# Designing a minibinder against a bacterial GNAT acetyltransferase domain

The starting design was a helical minibinder of 78 residues, set against a largely helical face of a bacterial GNAT acetyltransferase domain.

Target: MKSVFRTFEPSDLESLVALMKQLGYEHTMDSLAANVRRVKTREGEVFVAEVNGKVVGVISAIMDVRLAEGVSGEIVSLVVSDQARGLGLVLMAEAWLKQYTSNIRVRANVLRTEAHDFYEKQGYRLKKRQAVFQKEW

Starting design: SLVDLMRLILENRDSPDTETIAEEIVEKFKNVSSKELALYIDFLKGAAQNEDVQGQPFFEKLAESVVKYLEELLKRRQ

Predicted complex (target, then binder):
């Protein structure tokens, strides 16, 4: 079984729509294409994992600039069928981010122990727990 | 680019021919600046400490061998 890890290409959009739905987000090809463009124009990137010609995973990474914290990288989306492809996707995102920053974070729901275990094996350590407050209009 | 290097390493992570493959991979980056080579070395040394990489014997060895050949390339420029 041969895995290929590479930068997103427009031909991947249909597969990415399906992957976003697995993550719980509904998209059209047009809405997702627009989001990929926004990510890339705002210092971000999208990588895919391909197995036997089929896109089976996606990761997105961004440069995050905050007044107090300064510059960090962040992994903001990861959808994959298994942990082995997750490792490859994380390494690709880290390789991209390393060119710009030495600080990388990921945020995971405190109740998702599988995600915590995965990132701890990649060398991430729990730094803090935060509540997310949201307001909609 | 470091992304290209990582892609090549990942494509070959299950191959037992680690020394030959590492040398071939590094040859593709022989004209990269010394600053970029140092970045590649620093990144790969960190990645080799990854618990999941260490659990894959060919992958860990490939990363270590790529570092070795990158360090040799950088040394020849001095």
């Amino acid at each position: 079984m041969k895995s290929v890890f590479r930068t997103f290409e427009p031909s991947d959009l249909e597969s990415l729509v399906a992957l976003m739905k697995q993550l719980g987000y509904e998209h059209t090809m047009d809405s997702l294409a627009a989001n990929v463009r926004r990510v890339k124009t705002r210092e971000g990137e999208v990588f895919v994992a391909e197995v036997n010609g089929k896109v089976v995973g996606v990761i997105s990474a961004i440069m995050d600039v905050r007044l107090a914290e300064g510059v960090s990288g962040e992994i903001v989306s990861l959808v994959v069928s298994d942990q082995a492809r997750g490792l490859g996707l994380v390494l690709m995102a880290e390789a991209w981010l390393k060119q710009y920053t030495s600080n990388i974070r990921v945020r995971a729901n405190v109740l998702r122990t599988e995600a915590h275990d995965f990132y701890e094996k990649q060398g991430y350590r729990l730094k803090k727990r935060q509540a997310v407050f949201q307001k909609e209009w | 680019s470091l992304v290209d290097l990582m892609r090549l390493i990942l494509e070959n992570r299950d191959s037992p021919d680690t020394e030959t493959i590492a040398e071939e991979i590094v040859e593709k980056f022989k004209n990269v600046s010394s600053k970029e080579l140092a970045l590649y070395i620093d990144f790969l040394k960190g990645a080799a400490q990854n618990e999941d990489v260490q659990g894959q014997p060919f992958f860990e060895k490939l990363a270590e061998s790529v570092v070795k050949y990158l360090e040799e390339l950088l040394k020849r420029r001095q």

The binder's first helix laid Leu2, Val3, Met6 and Leu10 along a mostly nonpolar strip that included the target's Phe5, Phe47, Met92, Ala95 and Trp96. Its third helix met the target around Lys98, while binder residues 50 to 53 lay by the target's Leu87, Lys121 and Gln122.

All structures here were computed, and every effect on binding was estimated from those models rather than measured. Each design was made from the best so far, the working design, and compared with it.

## The third and fourth helices and their neighbours

Mutating Leu39 to Glu and Asp42 to Met was predicted to diminish binding. Leucine had rested against the target's Lys98 and Gln99, and aspartate had formed a salt bridge with that lysine. Neither replacement kept a steady contact, so the pair probably cost both packing and charge pairing.

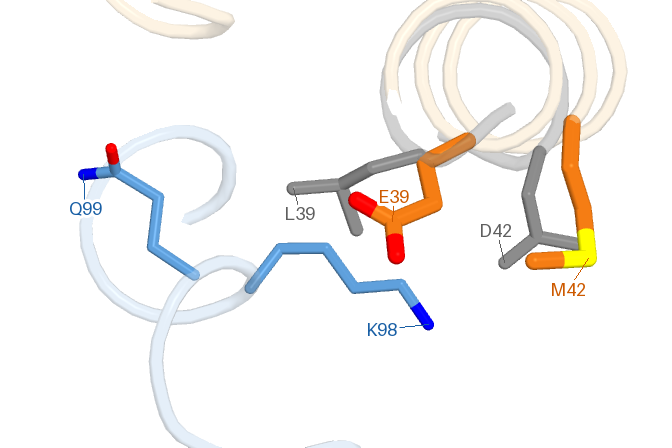
Leu39 to Glu and Asp42 to Met near target Lys98 and Gln99, with old side chains gray, new ones orange and target residues blue. Only one of the repeated predictions is pictured each time, with dashes for its possible hydrogen bonds; some don't hold up in repeat predictions, and the text doesn't count them.

Arg7 to Gly with Asp52 to Tyr gave a better predicted binder, which became the working design. Glycine gave up most of arginine's contact with the target's Phe5 and Met92. Tyrosine traded aspartate's hydrogen bond to the target's Gln122 for one to Gln83, and lay against Leu87, Phe118, Lys121 and Gln122. The ring's broader reach was a plausible cause, though neither mutation was tested alone.

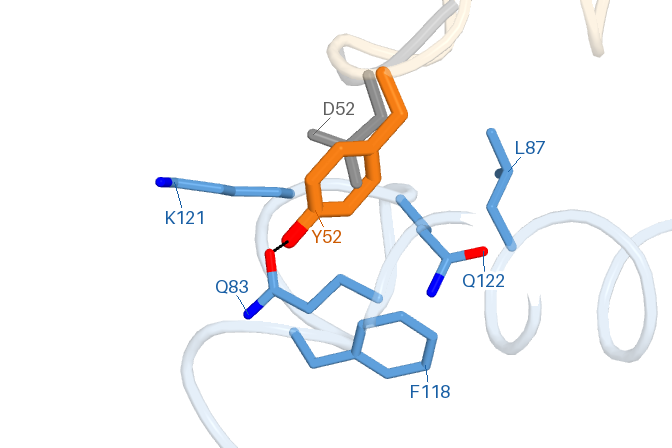
Asp52 to Tyr among target Gln83, Leu87, Phe118, Lys121 and Gln122.

Together, Glu11 to Gln, Tyr40 to Trp and Glu51 to Gly were expected to hurt. Neutral glutamine lost glutamate's salt bridge to the target's Lys2, and Gly51 lost a backbone hydrogen bond to the target's Lys121. Position 40 made no steady contact with either ring.

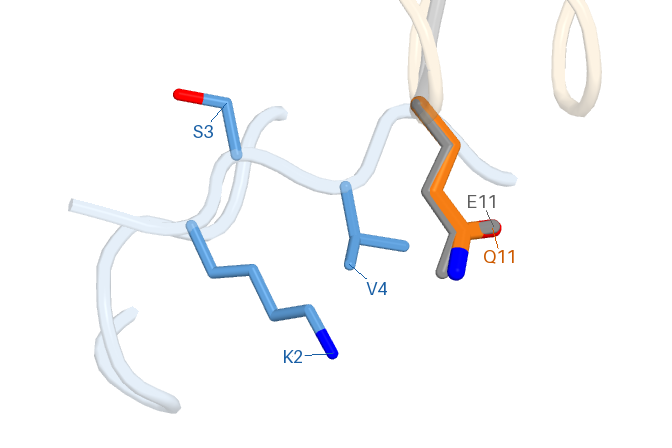
Glu11 to Gln beside target Lys2, Ser3 and Val4.

Val3 to Pro with Leu39 to Ile was predicted to destabilize the complex substantially. Proline kept valine's contacts with the target's Phe47, Ala95 and Trp96, but isoleucine, which branches closer to the backbone, no longer reached Gln99. The binder's Glu51 and Tyr52 also let go of the target's Lys121, suggesting a shifted pose.

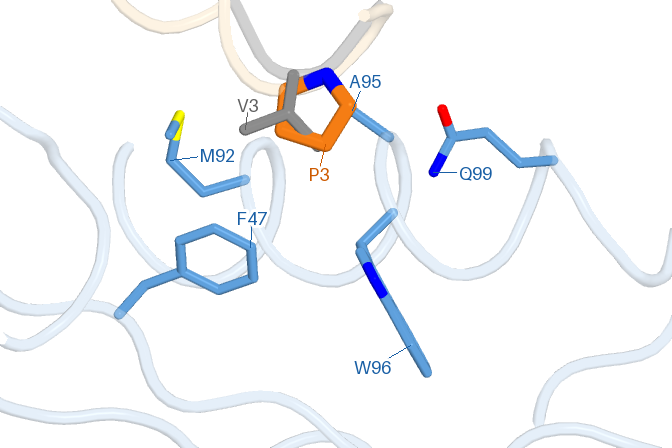
Val3 to Pro near target Phe47, Met92, Ala95, Trp96 and Gln99.

Gly55 to Glu alone was predicted to boost binding and was carried forward. Neither residue touched the target steadily, although the binder's Asn50 regained a hydrogen bond to the target's Gln122. Glutamate favors helices more than glycine does, so it may have steadied the fourth helix.

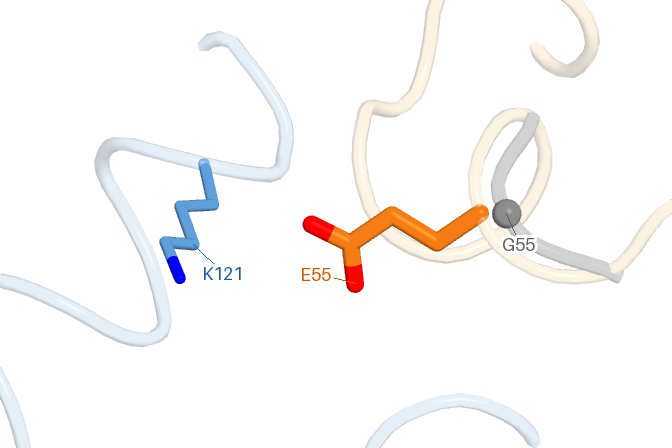
Gly55 to Glu near target Lys121.

## The first helix and the edges of the site

A design with Val3 to Leu, Leu39 to Phe and Asn50 to Asp was a much poorer predicted binder. The larger residues at 3 and 39 kept the same partners, but the binder's Met6 lost contact with the target's Met92 and Ala95. Asp50 gave up the hydrogen bond to the target's Gln122 and put a negative charge near Glu94. Crowding and repulsion could both have contributed.

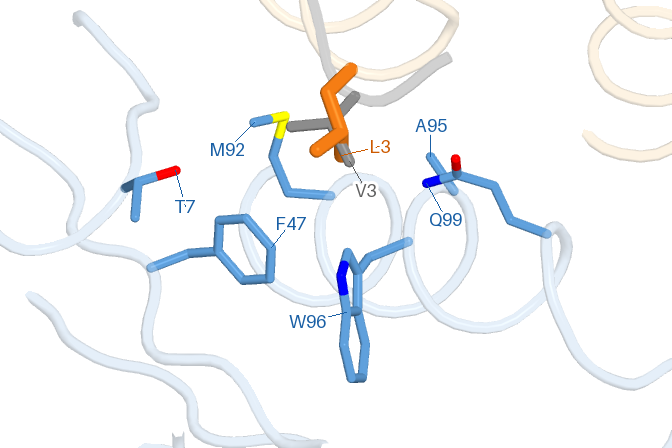
Val3 to Leu near target Thr7, Phe47, Met92, Ala95, Trp96 and Gln99.

Leu2 to His was enough by itself to diminish predicted binding sharply. Leucine had nestled against the target's Ala95, Lys98 and Gln99, whereas the variant could not be placed reliably. A rigid, polar ring presumably fitted poorly against alanine and the carbon stems of those longer side chains.

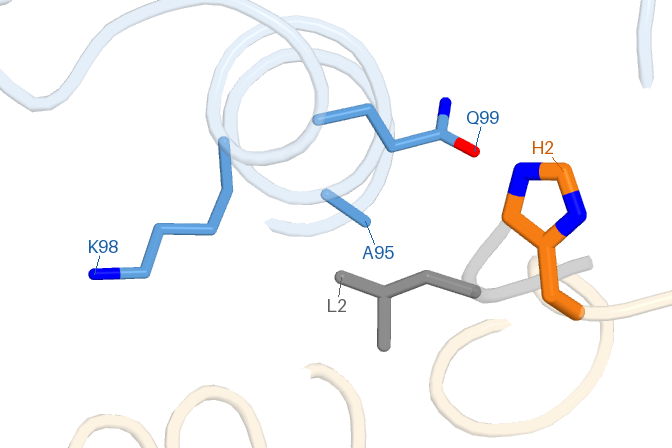
Leu2 to His, laid onto the earlier pose, beside target Ala95, Lys98 and Gln99.

Asp14 to His with Glu51 to Asp was expected to hurt. Position 14 lost only a glancing contact with the target's Met1, and Asp51 held the target's Lys121 as glutamate had. The binder's Asn50 lost its hydrogen bond, but the contacts offered little further explanation.

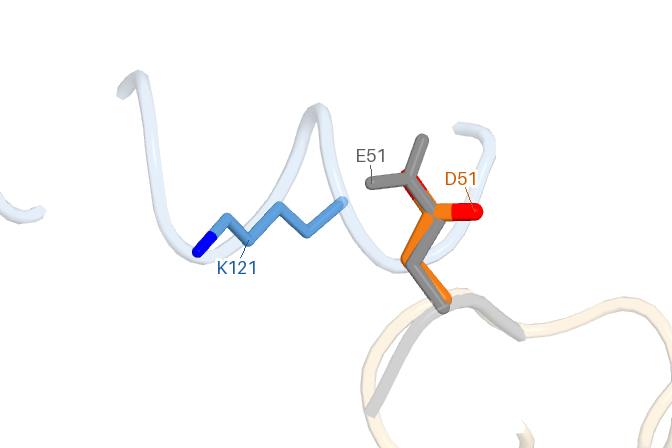
Glu51 to Asp beside target Lys121.

Changing Met6 to Arg and Phe59 to Met was predicted to destabilize the complex severely, and no dependable pose emerged. Both original residues had covered the target's Leu91, with Met6 also touching Met92 and Ala95. Burying arginine's charge there would probably be costly, though losing the aromatic ring may also have mattered.

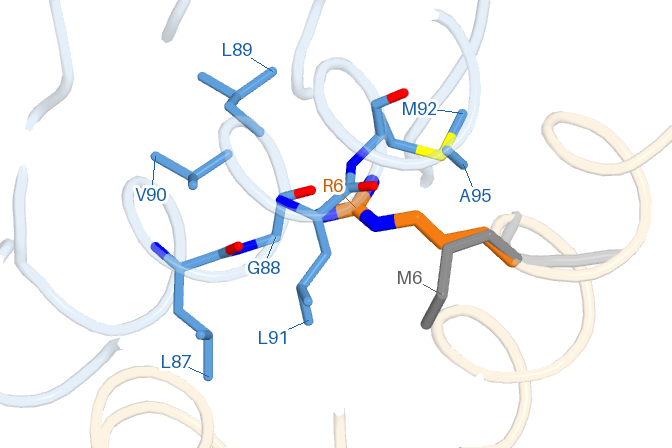
Met6 to Arg, laid onto the earlier pose, near target Leu87 through Met92 and Ala95.

Glu11 to Pro, Leu39 to Tyr and Tyr52 to Asn produced a far poorer predicted binder. Tyr39 added a hydrogen bond to the backbone of the target's Lys98, but the small Asn52 lost Gln83, Phe118 and Gln122. Position 11 still only grazed the target, although proline may have distorted the first helix, where Leu2 and Met6 lost contacts.

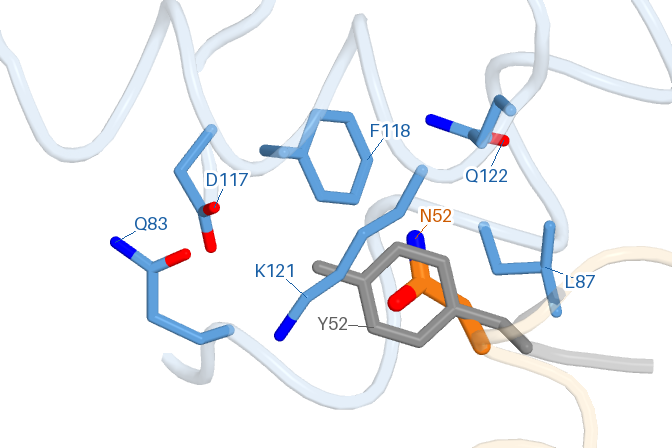
Tyr52 to Asn among target Gln83, Leu87, Asp117, Phe118, Lys121 and Gln122.

Leu2 to Trp with Leu10 to Val was expected to hurt badly, leaving the binder's placement uncertain. Tryptophan may have been too bulky for leucine's place by the target's Ala95, and valine too short to cover Phe5, Gly88 and Met92.

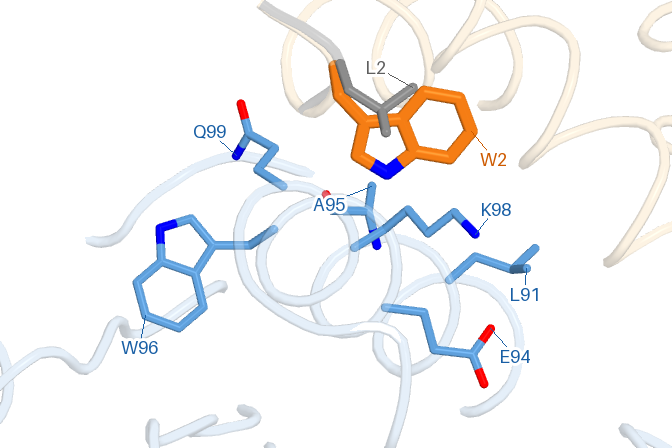
Leu2 to Trp, laid onto the earlier pose, near target Leu91, Glu94, Ala95, Trp96, Lys98 and Gln99.

The single mutation Asn50 to His was predicted to diminish binding. Histidine still touched the target's Gln122, but hydrogen-bonded to its backbone instead. Asparagine's small neutral amide probably suited this spot better.

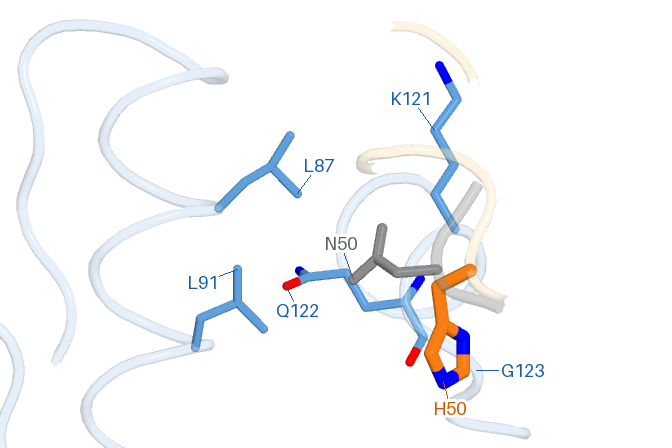
Asn50 to His near target Leu87, Leu91, Lys121, Gln122 and Gly123.

Ser1 to Thr left predicted binding essentially unchanged and was not kept. Both residues merely brushed the target's Gln99, so the extra methyl group apparently had little to engage.

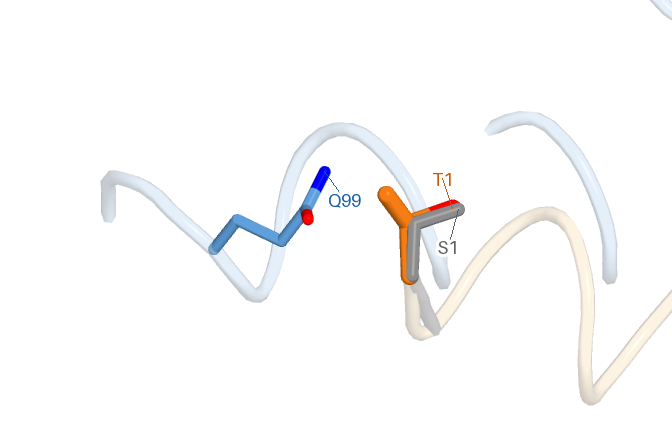
Ser1 to Thr beside target Gln99.

## Across the helical face

Combining Val3 to Tyr, Phe43 to Tyr and Tyr52 to Val was predicted to weaken the complex greatly. Tyr43 added hydrogen bonds to the target's Glu94 and the backbone of Leu91. However, Tyr3 lost the target's Ala95, and Val52 lost Gln83, Phe118 and Gln122. The new bonds apparently could not offset the lost packing.

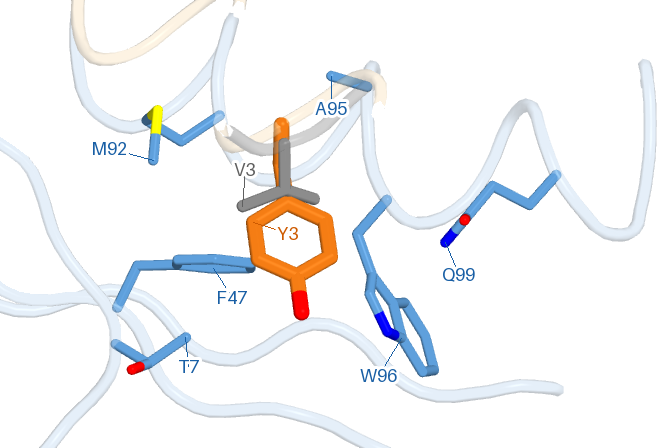
Val3 to Tyr near target Thr7, Phe47, Met92, Ala95, Trp96 and Gln99.

Asp42 to Glu, Phe43 to Met and Glu51 to Asp made a much poorer predicted binder. Glu42 preserved the salt bridge to the target's Lys98, and Met43 still met Glu94, Ala95 and Lys98. Asp51 kept only its backbone bond to the target's Lys121, and the binder's Asn50 lost its hydrogen bond. These modest changes did not fully explain so large a drop.

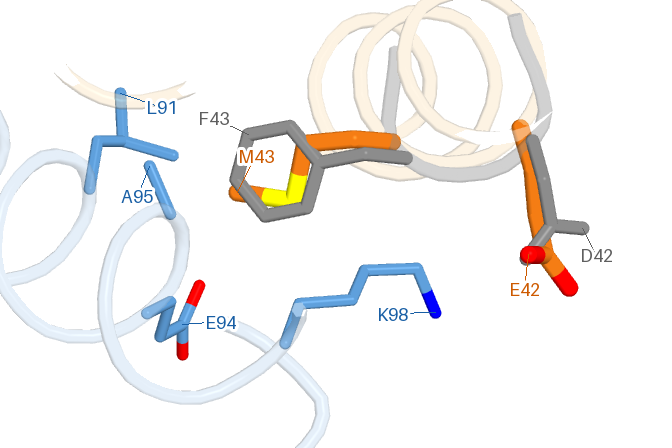
Phe43 to Met and Asp42 to Glu near target Leu91, Glu94, Ala95 and Lys98.

Leu10 to Ala, Asp14 to Arg and Gln56 to Lys were predicted to diminish binding steeply, with no trustworthy pose. Asp14 and Gln56 had hardly touched the target, so removing leucine's cover from the target's Phe5, Gly88 and Met92 was the likeliest cause, although added positive charge could have contributed.

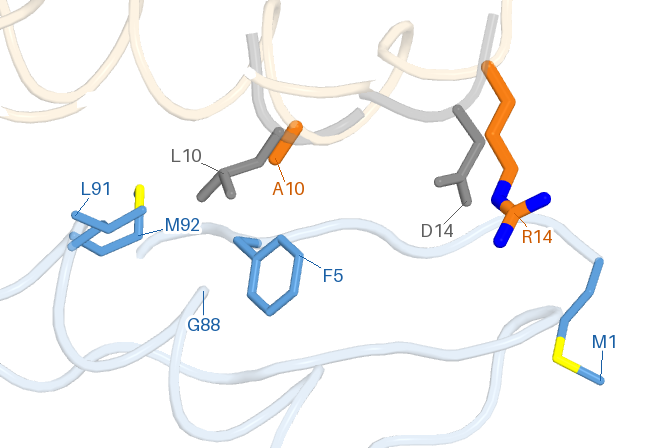
Leu10 to Ala and Asp14 to Arg near target Met1, Phe5, Gly88, Leu91 and Met92.

Val3 to Pro, Glu51 to Gly and Ala63 to Val were together predicted to stabilize the complex, and all were kept. Proline, often tolerated in a helix's first turn, retained valine's partners and added the target's Gln99. Gly51 kept the backbone bond to the target's Lys121, while the binder's Glu55 now formed a salt bridge with that lysine. Position 63 still made no steady contact. Pro3 and Gly51 had each appeared in poorer designs, so their effects probably depended on the surrounding sequence.

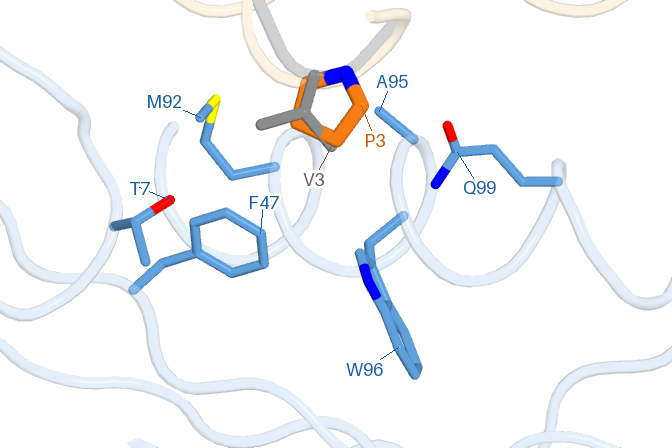
Val3 to Pro near target Thr7, Phe47, Met92, Ala95, Trp96 and Gln99.

## What the target wants from a binder

That last design was the best overall, a far better predicted binder than the start, with a confidently modelled interface. It carried Val3 to Pro, Arg7 to Gly, Glu51 to Gly, Asp52 to Tyr, Gly55 to Glu and Ala63 to Val.

Final design: SLPDLMGLILENRDSPDTETIAEEIVEKFKNVSSKELALYIDFLKGAAQNGYVQEQPFFEKLVESVVKYLEELLKRRQ

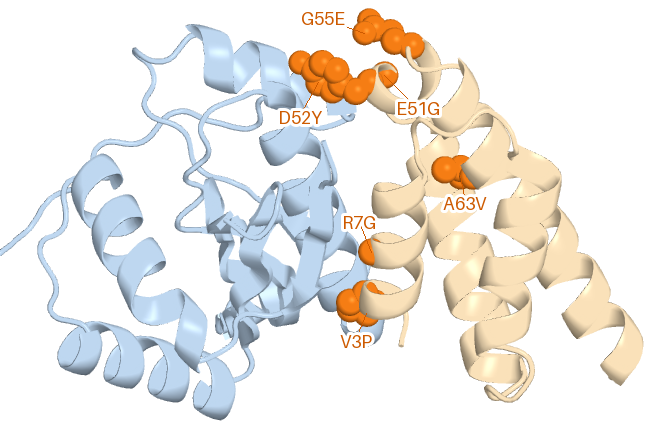
The final complex, with the target pale blue, the binder pale orange and side chains that differ from the start as orange spheres.

The predictions favored a closely fitted nonpolar face on the binder: leucine at 2 and 10, methionine at 6, and compact proline or valine at 3, covering the target's Phe5, Phe47 and Leu91 to Trp96 region. The binder's Leu39, Phe43 and Phe59 extended that surface, though each was changed only alongside other mutations.

Around it, the models favored Asp42 paired with the target's Lys98, neutral Asn50 at the target's Gln122, and a large aromatic Tyr52 reaching the target's Gln83 and Phe118. At the target's Lys121, the best design used a backbone bond from position 51 and a salt bridge from Glu55.

The predictions argued against histidine at binder positions 2 and 50. Less directly, they warned against bulky rings at 2 or 3, charge at 6, acid at 50, shorter side chains at 10 or 52, and trading packing for extra hydrogen bonds.